# Fitting a minibinder to the toxin RelE

The binder covers a mostly helical face of the bacterial addiction module toxin RelE, together with its N-terminal strand and a histidine-bearing loop. This surface mixes hydrophobic patches with long, charged side chains.

Target sequence: MLKPIIWIGSSLKDLKEFPKEVQREFGYALCQAQMNKKHHRTNPLKGFDGVMEIVSDYDKDTYRGIYTYKLGVNIYVLHTFKKKSKKGIKTPKEEIEVIKQRLKRAKEIAEGK

Starting binder, 67 residues: SKQKKLLKLAKKAKNFDEFLQLLVDNGFITEEEKEQFKDNISKFFNTPEDFKEFVKQMEADAKIQQQ

Backbone model:
Amino acid sequence: MLKPIIWIGSSLKDLKEFPKEVQREFGYALCQAQMNKKHHRTNPLKGFDGVMEIVSDYDKDTYRGIYTYKLGVNIYVLHTFKKKSKKGIKTPKEEIEVIKQRLKRAKEIAEGK
Amino acid sequence: SKQKKLLKLAKKAKNFDEFLQLLVDNGFITEEEKEQFKDNISKFFNTPEDFKEFVKQMEADAKIQQQ
Repeated sequence: MLKPIIWIGSSLKDLKEFPKEVQREFGYALCQAQMNKKHHRTNPLKGFDGVMEIVSDYDKDTYRGIYTYKLGVNIYVLHTFKKKSKKGIKTPKEEIEVIKQRLKRAKEIAEGK
Repeated sequence: SKQKKLLKLAKKAKNFDEFLQLLVDNGFITEEEKEQFKDNISKFFNTPEDFKEFVKQMEADAKIQQQ
């Protein structure tokens, strides 16, 4: 079964502004998610249940795409963002808040609201 | 394996439309699923070059699965 993609908020618009190579990698990873496969550059997002993070490195920058796979029959893309040039692997607090708000929205959609 | 079959079909295709049709013809997806796939994926793979990169990623995944 192939899961449709639902884009929450500006997640698609933001992704379209990234370098083409990043768009291709995210598109490929999401295609695999639609087929119930995990792309090798995805990991569970800590602090969330059923939420995955796609990581793409391009030209010294890191890009991240956040999606769910456990809400009914759809893949929900919650957030796509470029990590600032700061060191470390932690997702910034402002990005976490966006993810939380959009996960709530995705849950409402999955429940038919 | 299904992964090897999918890669073979992808290598036969010139573009995403042909690839998706090969998936339908070989029973991997339905016509309805093909249309849903086009709606979701076409945003990222609009050119033959984009499709070639998609196939390269499939090949890379196949090598990783062999390790």

All structures and effects here are computed from predictions of the binding interface, not measured. Each mutant carries replacements in the binder and is compared with the incumbent, the best design so far.

## The central helix of the target

Q: Binder Phe44 rests on target Trp7, Leu15, Gln23 and Gly27, and binder Phe45 on target Arg24, Gly27 and Tyr28. What follows from Phe44 to Arg with Phe45 to Thr?

A: The modelled interface deteriorates sharply, and no reliable pose emerges. Glycine leaves room for flat rings to lie close against the target helix, and these replacements probably forfeit that fit.

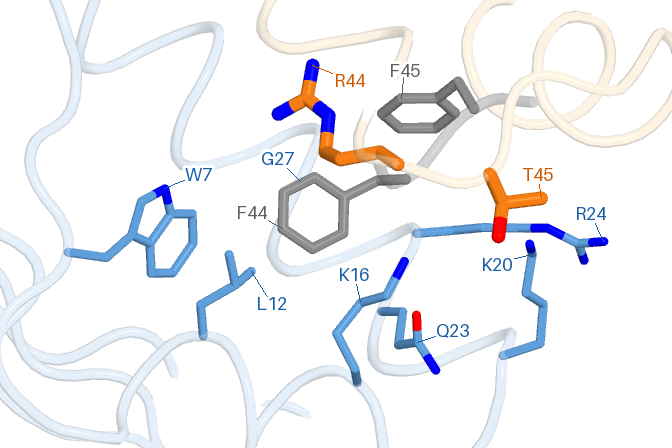
Phe44 to Arg and Phe45 to Thr, overlaid on the earlier pose, with old side chains gray, new ones orange and target residues, including Trp7 and Gly27, blue. Dashes in these pictures mark polar contacts in a single prediction; the description keeps to bonds found in a majority of the models.

Q: What about Phe45 to Tyr together with Phe54 to Met, where Phe54 lies against target Tyr28 and Cys31?

A: The modelled interface deteriorates, leaving the binder's placement uncertain. Either the added hydroxyl or the lost ring could disturb the packing.

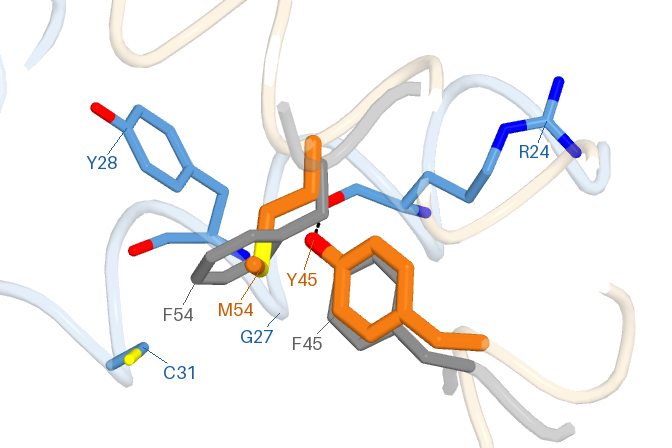
Phe45 to Tyr and Phe54 to Met near target Arg24, Gly27, Tyr28 and Cys31.

Q: Binder Gln57 hydrogen-bonds to the backbone of target Arg24 and touches target Tyr28. How does Gln57 to Tyr fare?

A: It greatly improves the modelled interface, and this mutant becomes the incumbent. The tyrosine spreads over target Arg24, Glu25 and Tyr28 and bonds to the Glu25 backbone. A broad ring probably covers more surface while remaining able to hydrogen-bond.

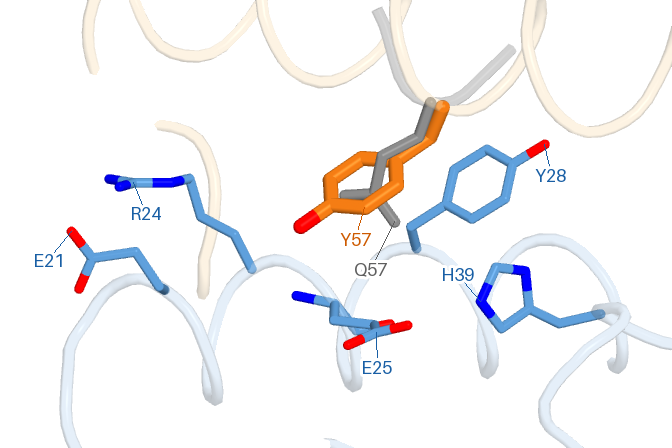
Gln57 to Tyr beside target Arg24, Glu25 and Tyr28.

## The N-terminal strand

Q: Binder Asn40 touches target Ile5 and hydrogen-bonds to target Gln34 and the Gly27 backbone. What does Asn40 to Asp do?

A: The modelled interface improves, so Asp40 is kept. It retains the Gln34 bond and trades the target's Gly27 backbone for that of Ile5. A carboxylate is a good acceptor for a backbone NH, which may anchor the binder to the strand.

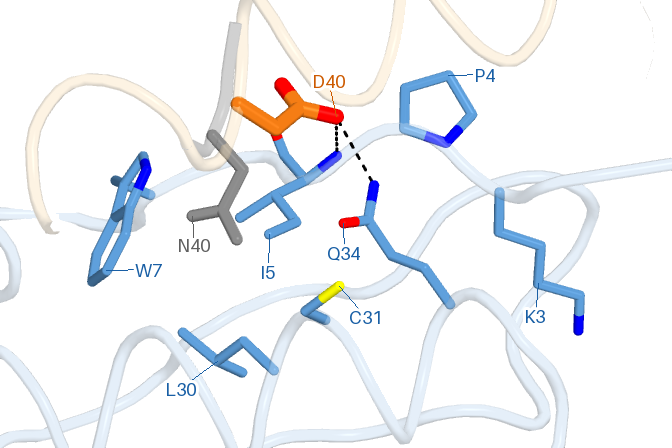
Asn40 to Asp near target Ile5 and Gln34.

Q: Binder Glu33 leans on target Leu2. What happens with Glu33 to Thr?

A: A large deterioration of the modelled interface follows. Threonine still touches Leu2, but binder Gln36 no longer does, and binder Asp40 loses its bond to target Ile5. The short, branched side chain may unsettle this edge.

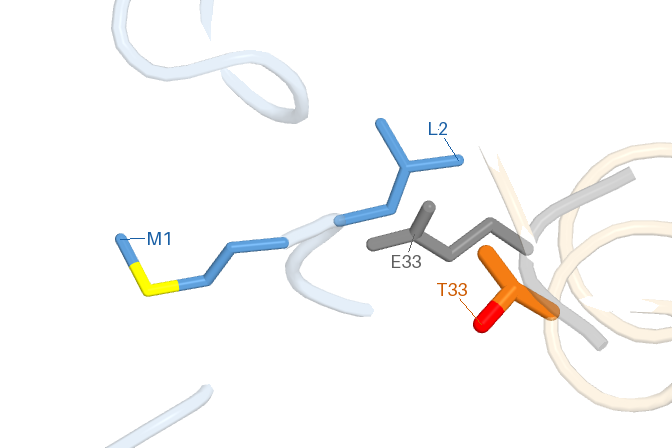
Glu33 to Thr beside target Met1 and Leu2.

Q: And Gln36 to Tyr, where the glutamine contacts target Leu2 and Pro4?

A: The modelled interface deteriorates markedly. Tyrosine keeps those contacts and adds a hydrogen bond from its backbone to target Gln34, but binder Asp40 shifts from target Ile5 and Gln34 to Trp7. The bulky ring seems to displace that anchor.

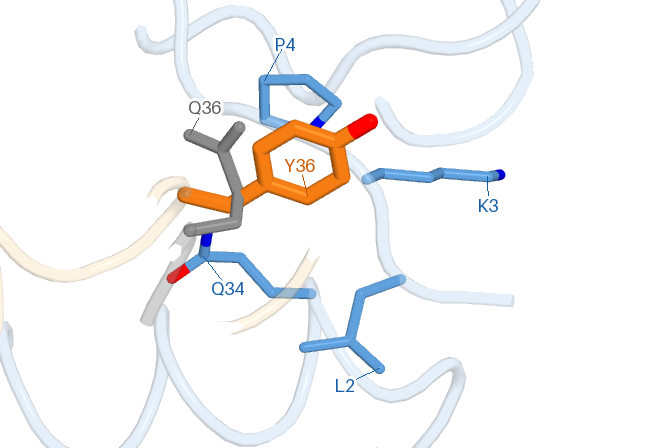
Gln36 to Tyr near target Leu2, Pro4 and Gln34.

## Around the target's Arg24, Tyr28 and Trp7

Q: Binder Glu53 lies against target Arg24. How does Glu53 to Leu turn out?

A: The modelled interface deteriorates substantially. Leucine still meets Arg24, while binder Asp40 loses its bond to target Ile5. Branched bulk may fit poorly here, though the local contacts do not explain the result.

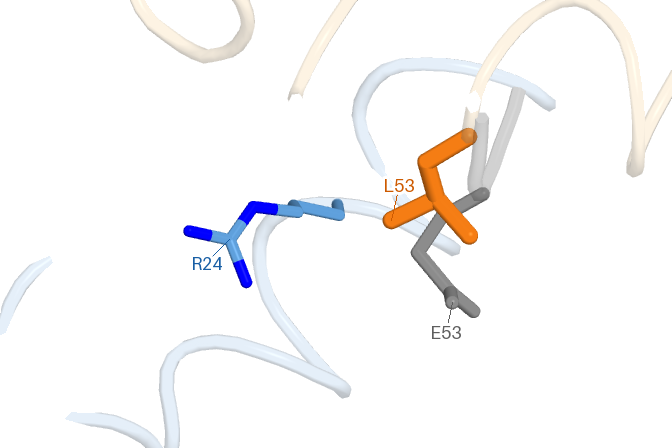
Glu53 to Leu beside target Arg24.

Q: Binder Met58 sits against target Tyr28. What comes of Met58 to Ser?

A: The modelled interface deteriorates severely, with no dependable pose. Small, polar serine probably leaves a gap where methionine supports the target's ring.

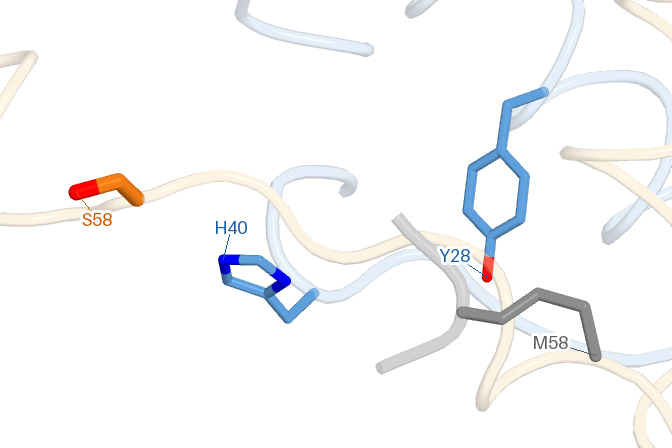
Met58 to Ser, overlaid on the earlier pose, near target Tyr28 and His40.

Q: Binder Tyr57 covers target Arg24, Glu25 and Tyr28, and now bonds to the Glu21 backbone. What if Tyr57 to Ile accompanies Glu53 to Ala, next to target Arg24?

A: The modelled interface improves, and both replacements carry forward. Ala53 touches target Arg24, while Ile57 contacts target Arg24 and Tyr28 without the hydrogen bond. Neither can be credited alone, but the binder evidently can do without an acid at 53.

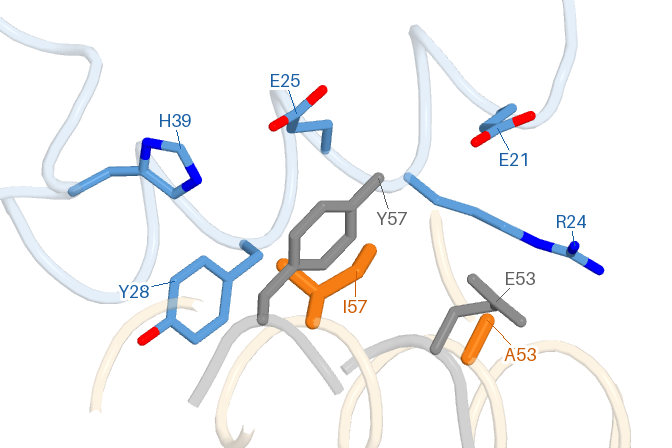
Tyr57 to Ile and Glu53 to Ala near target Arg24, Glu25 and Tyr28.

Q: Binder Lys43 runs along target Trp7 and Leu12, its backbone bonding to target Lys16. What is the effect of Lys43 to Leu?

A: The modelled interface deteriorates steeply. Leucine only grazes target Lys16 and loses the other contacts. Lysine's long, flexible chain probably provides reach that leucine lacks.

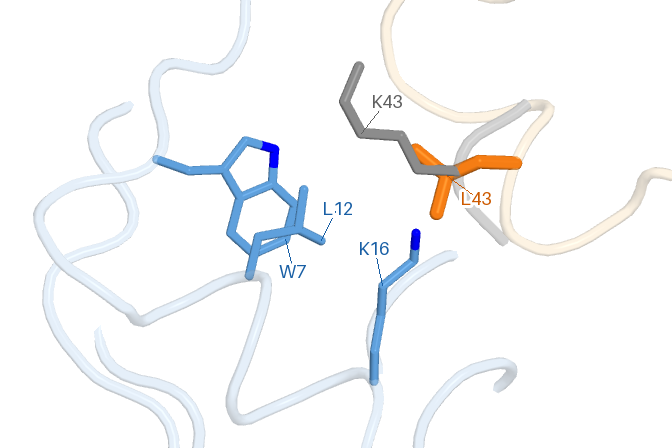
Lys43 to Leu near target Trp7, Leu12 and Lys16.

Q: Binder Ile41 meets target Cys31, and binder Ile64 meets target His40. What about Ile41 to Tyr with Ile64 to Ser?

A: Together they cause a large deterioration in the modelled interface. Tyr41 finds no stable partner on the target, while Ser64 still touches target His40. The ring may be too large for its site, although the serine could share the blame.

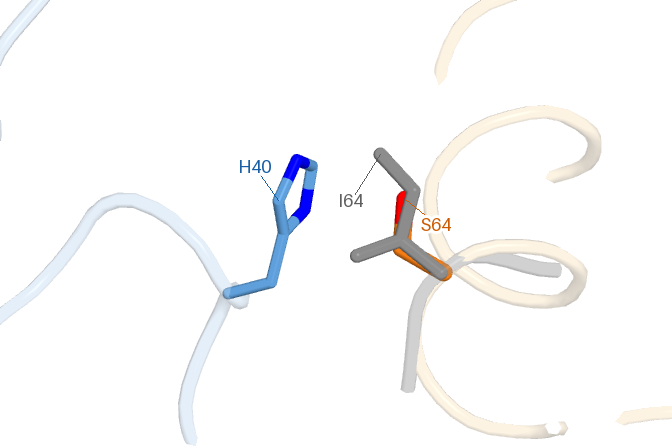
Ile64 to Ser beside target His40.

Q: Binder Phe45 currently contacts target Arg24 and Gly27, and binder Ile57 target Arg24 and Tyr28. How do Phe45 to Ile and Ile57 to Met fare?

A: The modelled interface deteriorates. Met57 adds target Glu25, but Ile45 leaves target Gly27 for Gln23. Losing the flat ring over the glycine is a plausible cause, though not an isolated one.

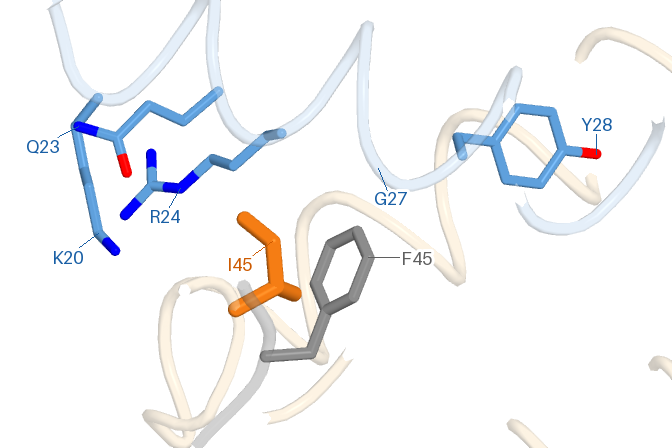
Phe45 to Ile near target Gln23, Arg24 and Gly27.

Q: Binder Gln3 brushes target Tyr28, Gln32 and Lys37, binder Glu49 brushes target Arg24, and binder Phe44 fills the patch by target Trp7 and Leu15. What follows from Gln3 to Glu, Phe44 to Glu and Glu49 to Arg?

A: The modelled interface deteriorates drastically, and the binder cannot be placed with confidence. A charge in the hydrophobic site at 44 is the likeliest cause, consistent with the earlier arginine mutant, though both include other replacements.

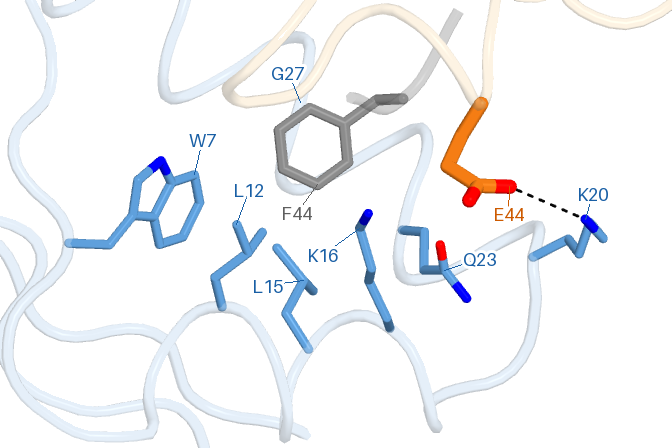
Phe44 to Glu near target Trp7, Leu12, Leu15 and Gly27.

## The far end of the target helix and its neighbours

Q: Binder Phe37 contacts target Leu2, Cys31, Gln34 and Met35, binder Ile57 contacts target Arg24 and Tyr28, and binder Ala62 has no lasting partner. What do Phe37 to Leu, Ile57 to Tyr and Ala62 to Val yield?

A: The modelled interface improves, making this mutant the incumbent. Leu37 keeps target Leu2 and Gln34, and binder Phe16 now reaches target Cys31. Tyr57 bonds to the target's Glu21 backbone and adds Glu25 and His39, while Val62 makes no consistent contact. The tyrosine's wider coverage may help, but the contributions cannot be separated.

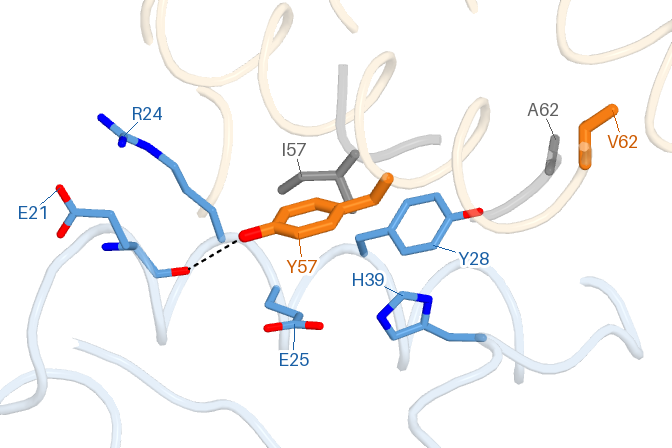
Ile57 to Tyr and Ala62 to Val, with target Glu21, Arg24, Glu25, Tyr28 and His39.

Q: With binder Leu37 against target Leu2 and Gln34, what does Leu37 to Ile do?

A: The modelled interface is essentially unchanged, and Leu37 stays. Isoleucine keeps only target Leu2, suggesting that either aliphatic shape will serve.

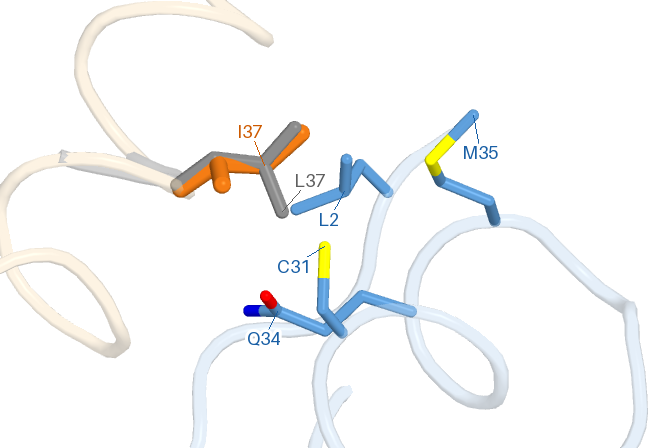
Leu37 to Ile near target Leu2 and Gln34.

Q: Binder Leu23, in the second helix, touches target Met35. What happens with Leu23 to Pro?

A: The modelled interface deteriorates. That contact disappears, as do those of binder Leu6 with target Lys37 and binder Phe16 with target Cys31. Proline lacks a backbone NH and probably distorts the helix.

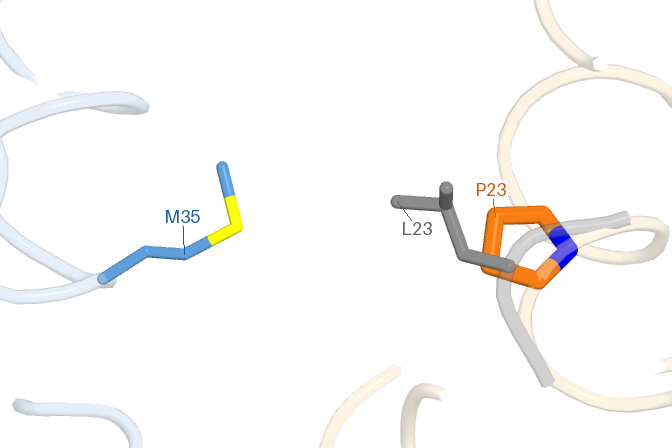
Leu23 to Pro beside target Met35.

Q: Binder Gln36 still rests on target Leu2 and Pro4. How does Gln36 to Leu compare?

A: The modelled interface holds about level, so Gln36 remains. Leucine makes the same contacts. Given the tyrosine mutant, size seems to matter more here than polarity.

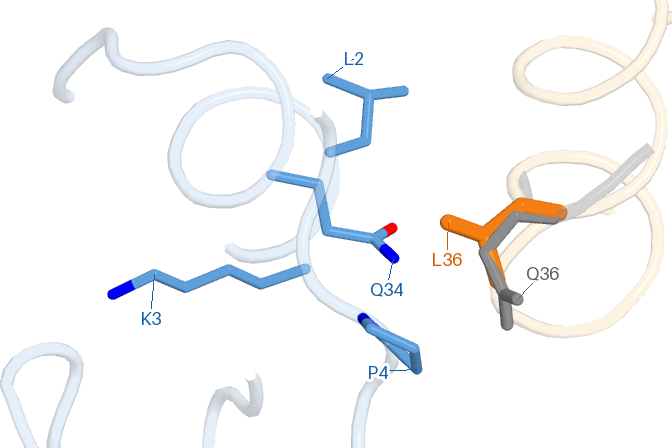
Gln36 to Leu near target Leu2 and Pro4.

Q: Binder Tyr57 spans target Arg24, Glu25, Tyr28 and His39 and bonds to the Glu21 backbone. What about Tyr57 to His?

A: Little changes in the quality of the modelled interface, and the incumbent stands. Histidine keeps target Glu25, Tyr28 and His39 but loses Arg24 and the hydrogen bond, so that bond appears dispensable.

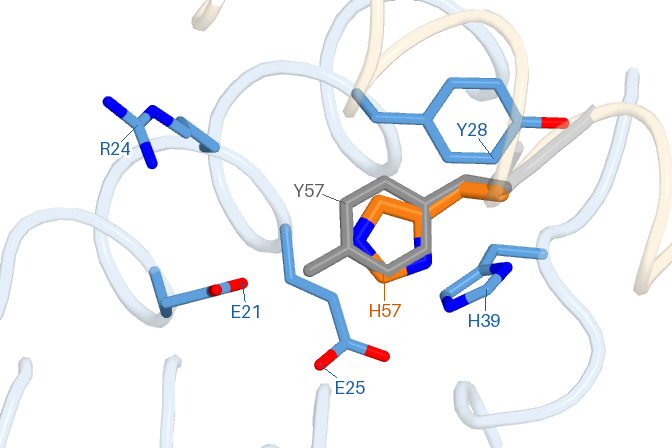
Tyr57 to His near target Glu25, Tyr28 and His39.

Q: Binder Asp61 hydrogen-bonds to target Tyr28, His39 and His40, including the His40 backbone. What results from Asp61 to Val?

A: The modelled interface deteriorates heavily. Valine merely touches target Tyr28. Its side chain cannot hydrogen-bond, which probably leaves this polar cluster without its partner.

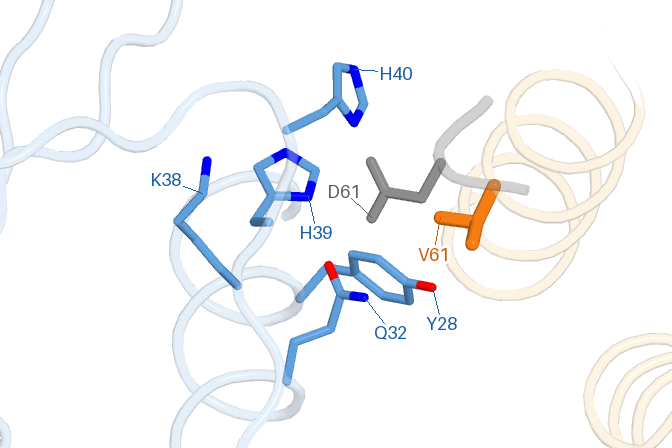
Asp61 to Val near target Tyr28, His39 and His40.

## The whole interface

The best design carries Phe37 to Leu, Asn40 to Asp, Glu53 to Ala, Gln57 to Tyr and Ala62 to Val. Its modelled interface is confidently predicted and greatly improved over the start.

Final binder: SKQKKLLKLAKKAKNFDEFLQLLVDNGFITEEEKEQLKDDISKFFNTPEDFKAFVKYMEADVKIQQQ

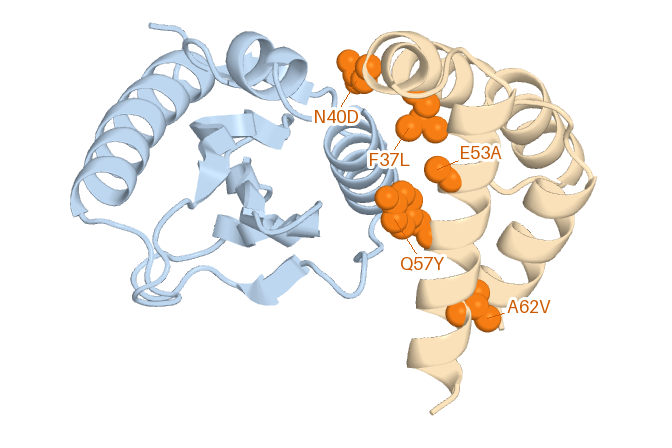
The final complex, with the target pale blue, the binder pale orange and side chains that differ from the start as orange spheres.

The predictions favor a hydrophobic centre. Binder Phe44 and Phe45 lie over target Gly27, binder Phe54 and Met58 support target Tyr28, and binder Ile41 meets target Leu30 and Cys31. At binder position 57, tyrosine or histidine suits the surface around target Glu25 and Tyr28.

Around that centre, they favor aspartates at binder positions 40 and 61, bonding respectively to the target's Ile5 backbone and histidine loop, and long side chains at 33 and 43. Medium-sized residues serve at 36 and 37, and alanine is accommodated at 53.

The models argue against charge at binder position 44, a small polar residue at 58, a bulky ring at 36, leucine at 43 or 53, proline at 23, and giving up the hydrogen bonds at 61.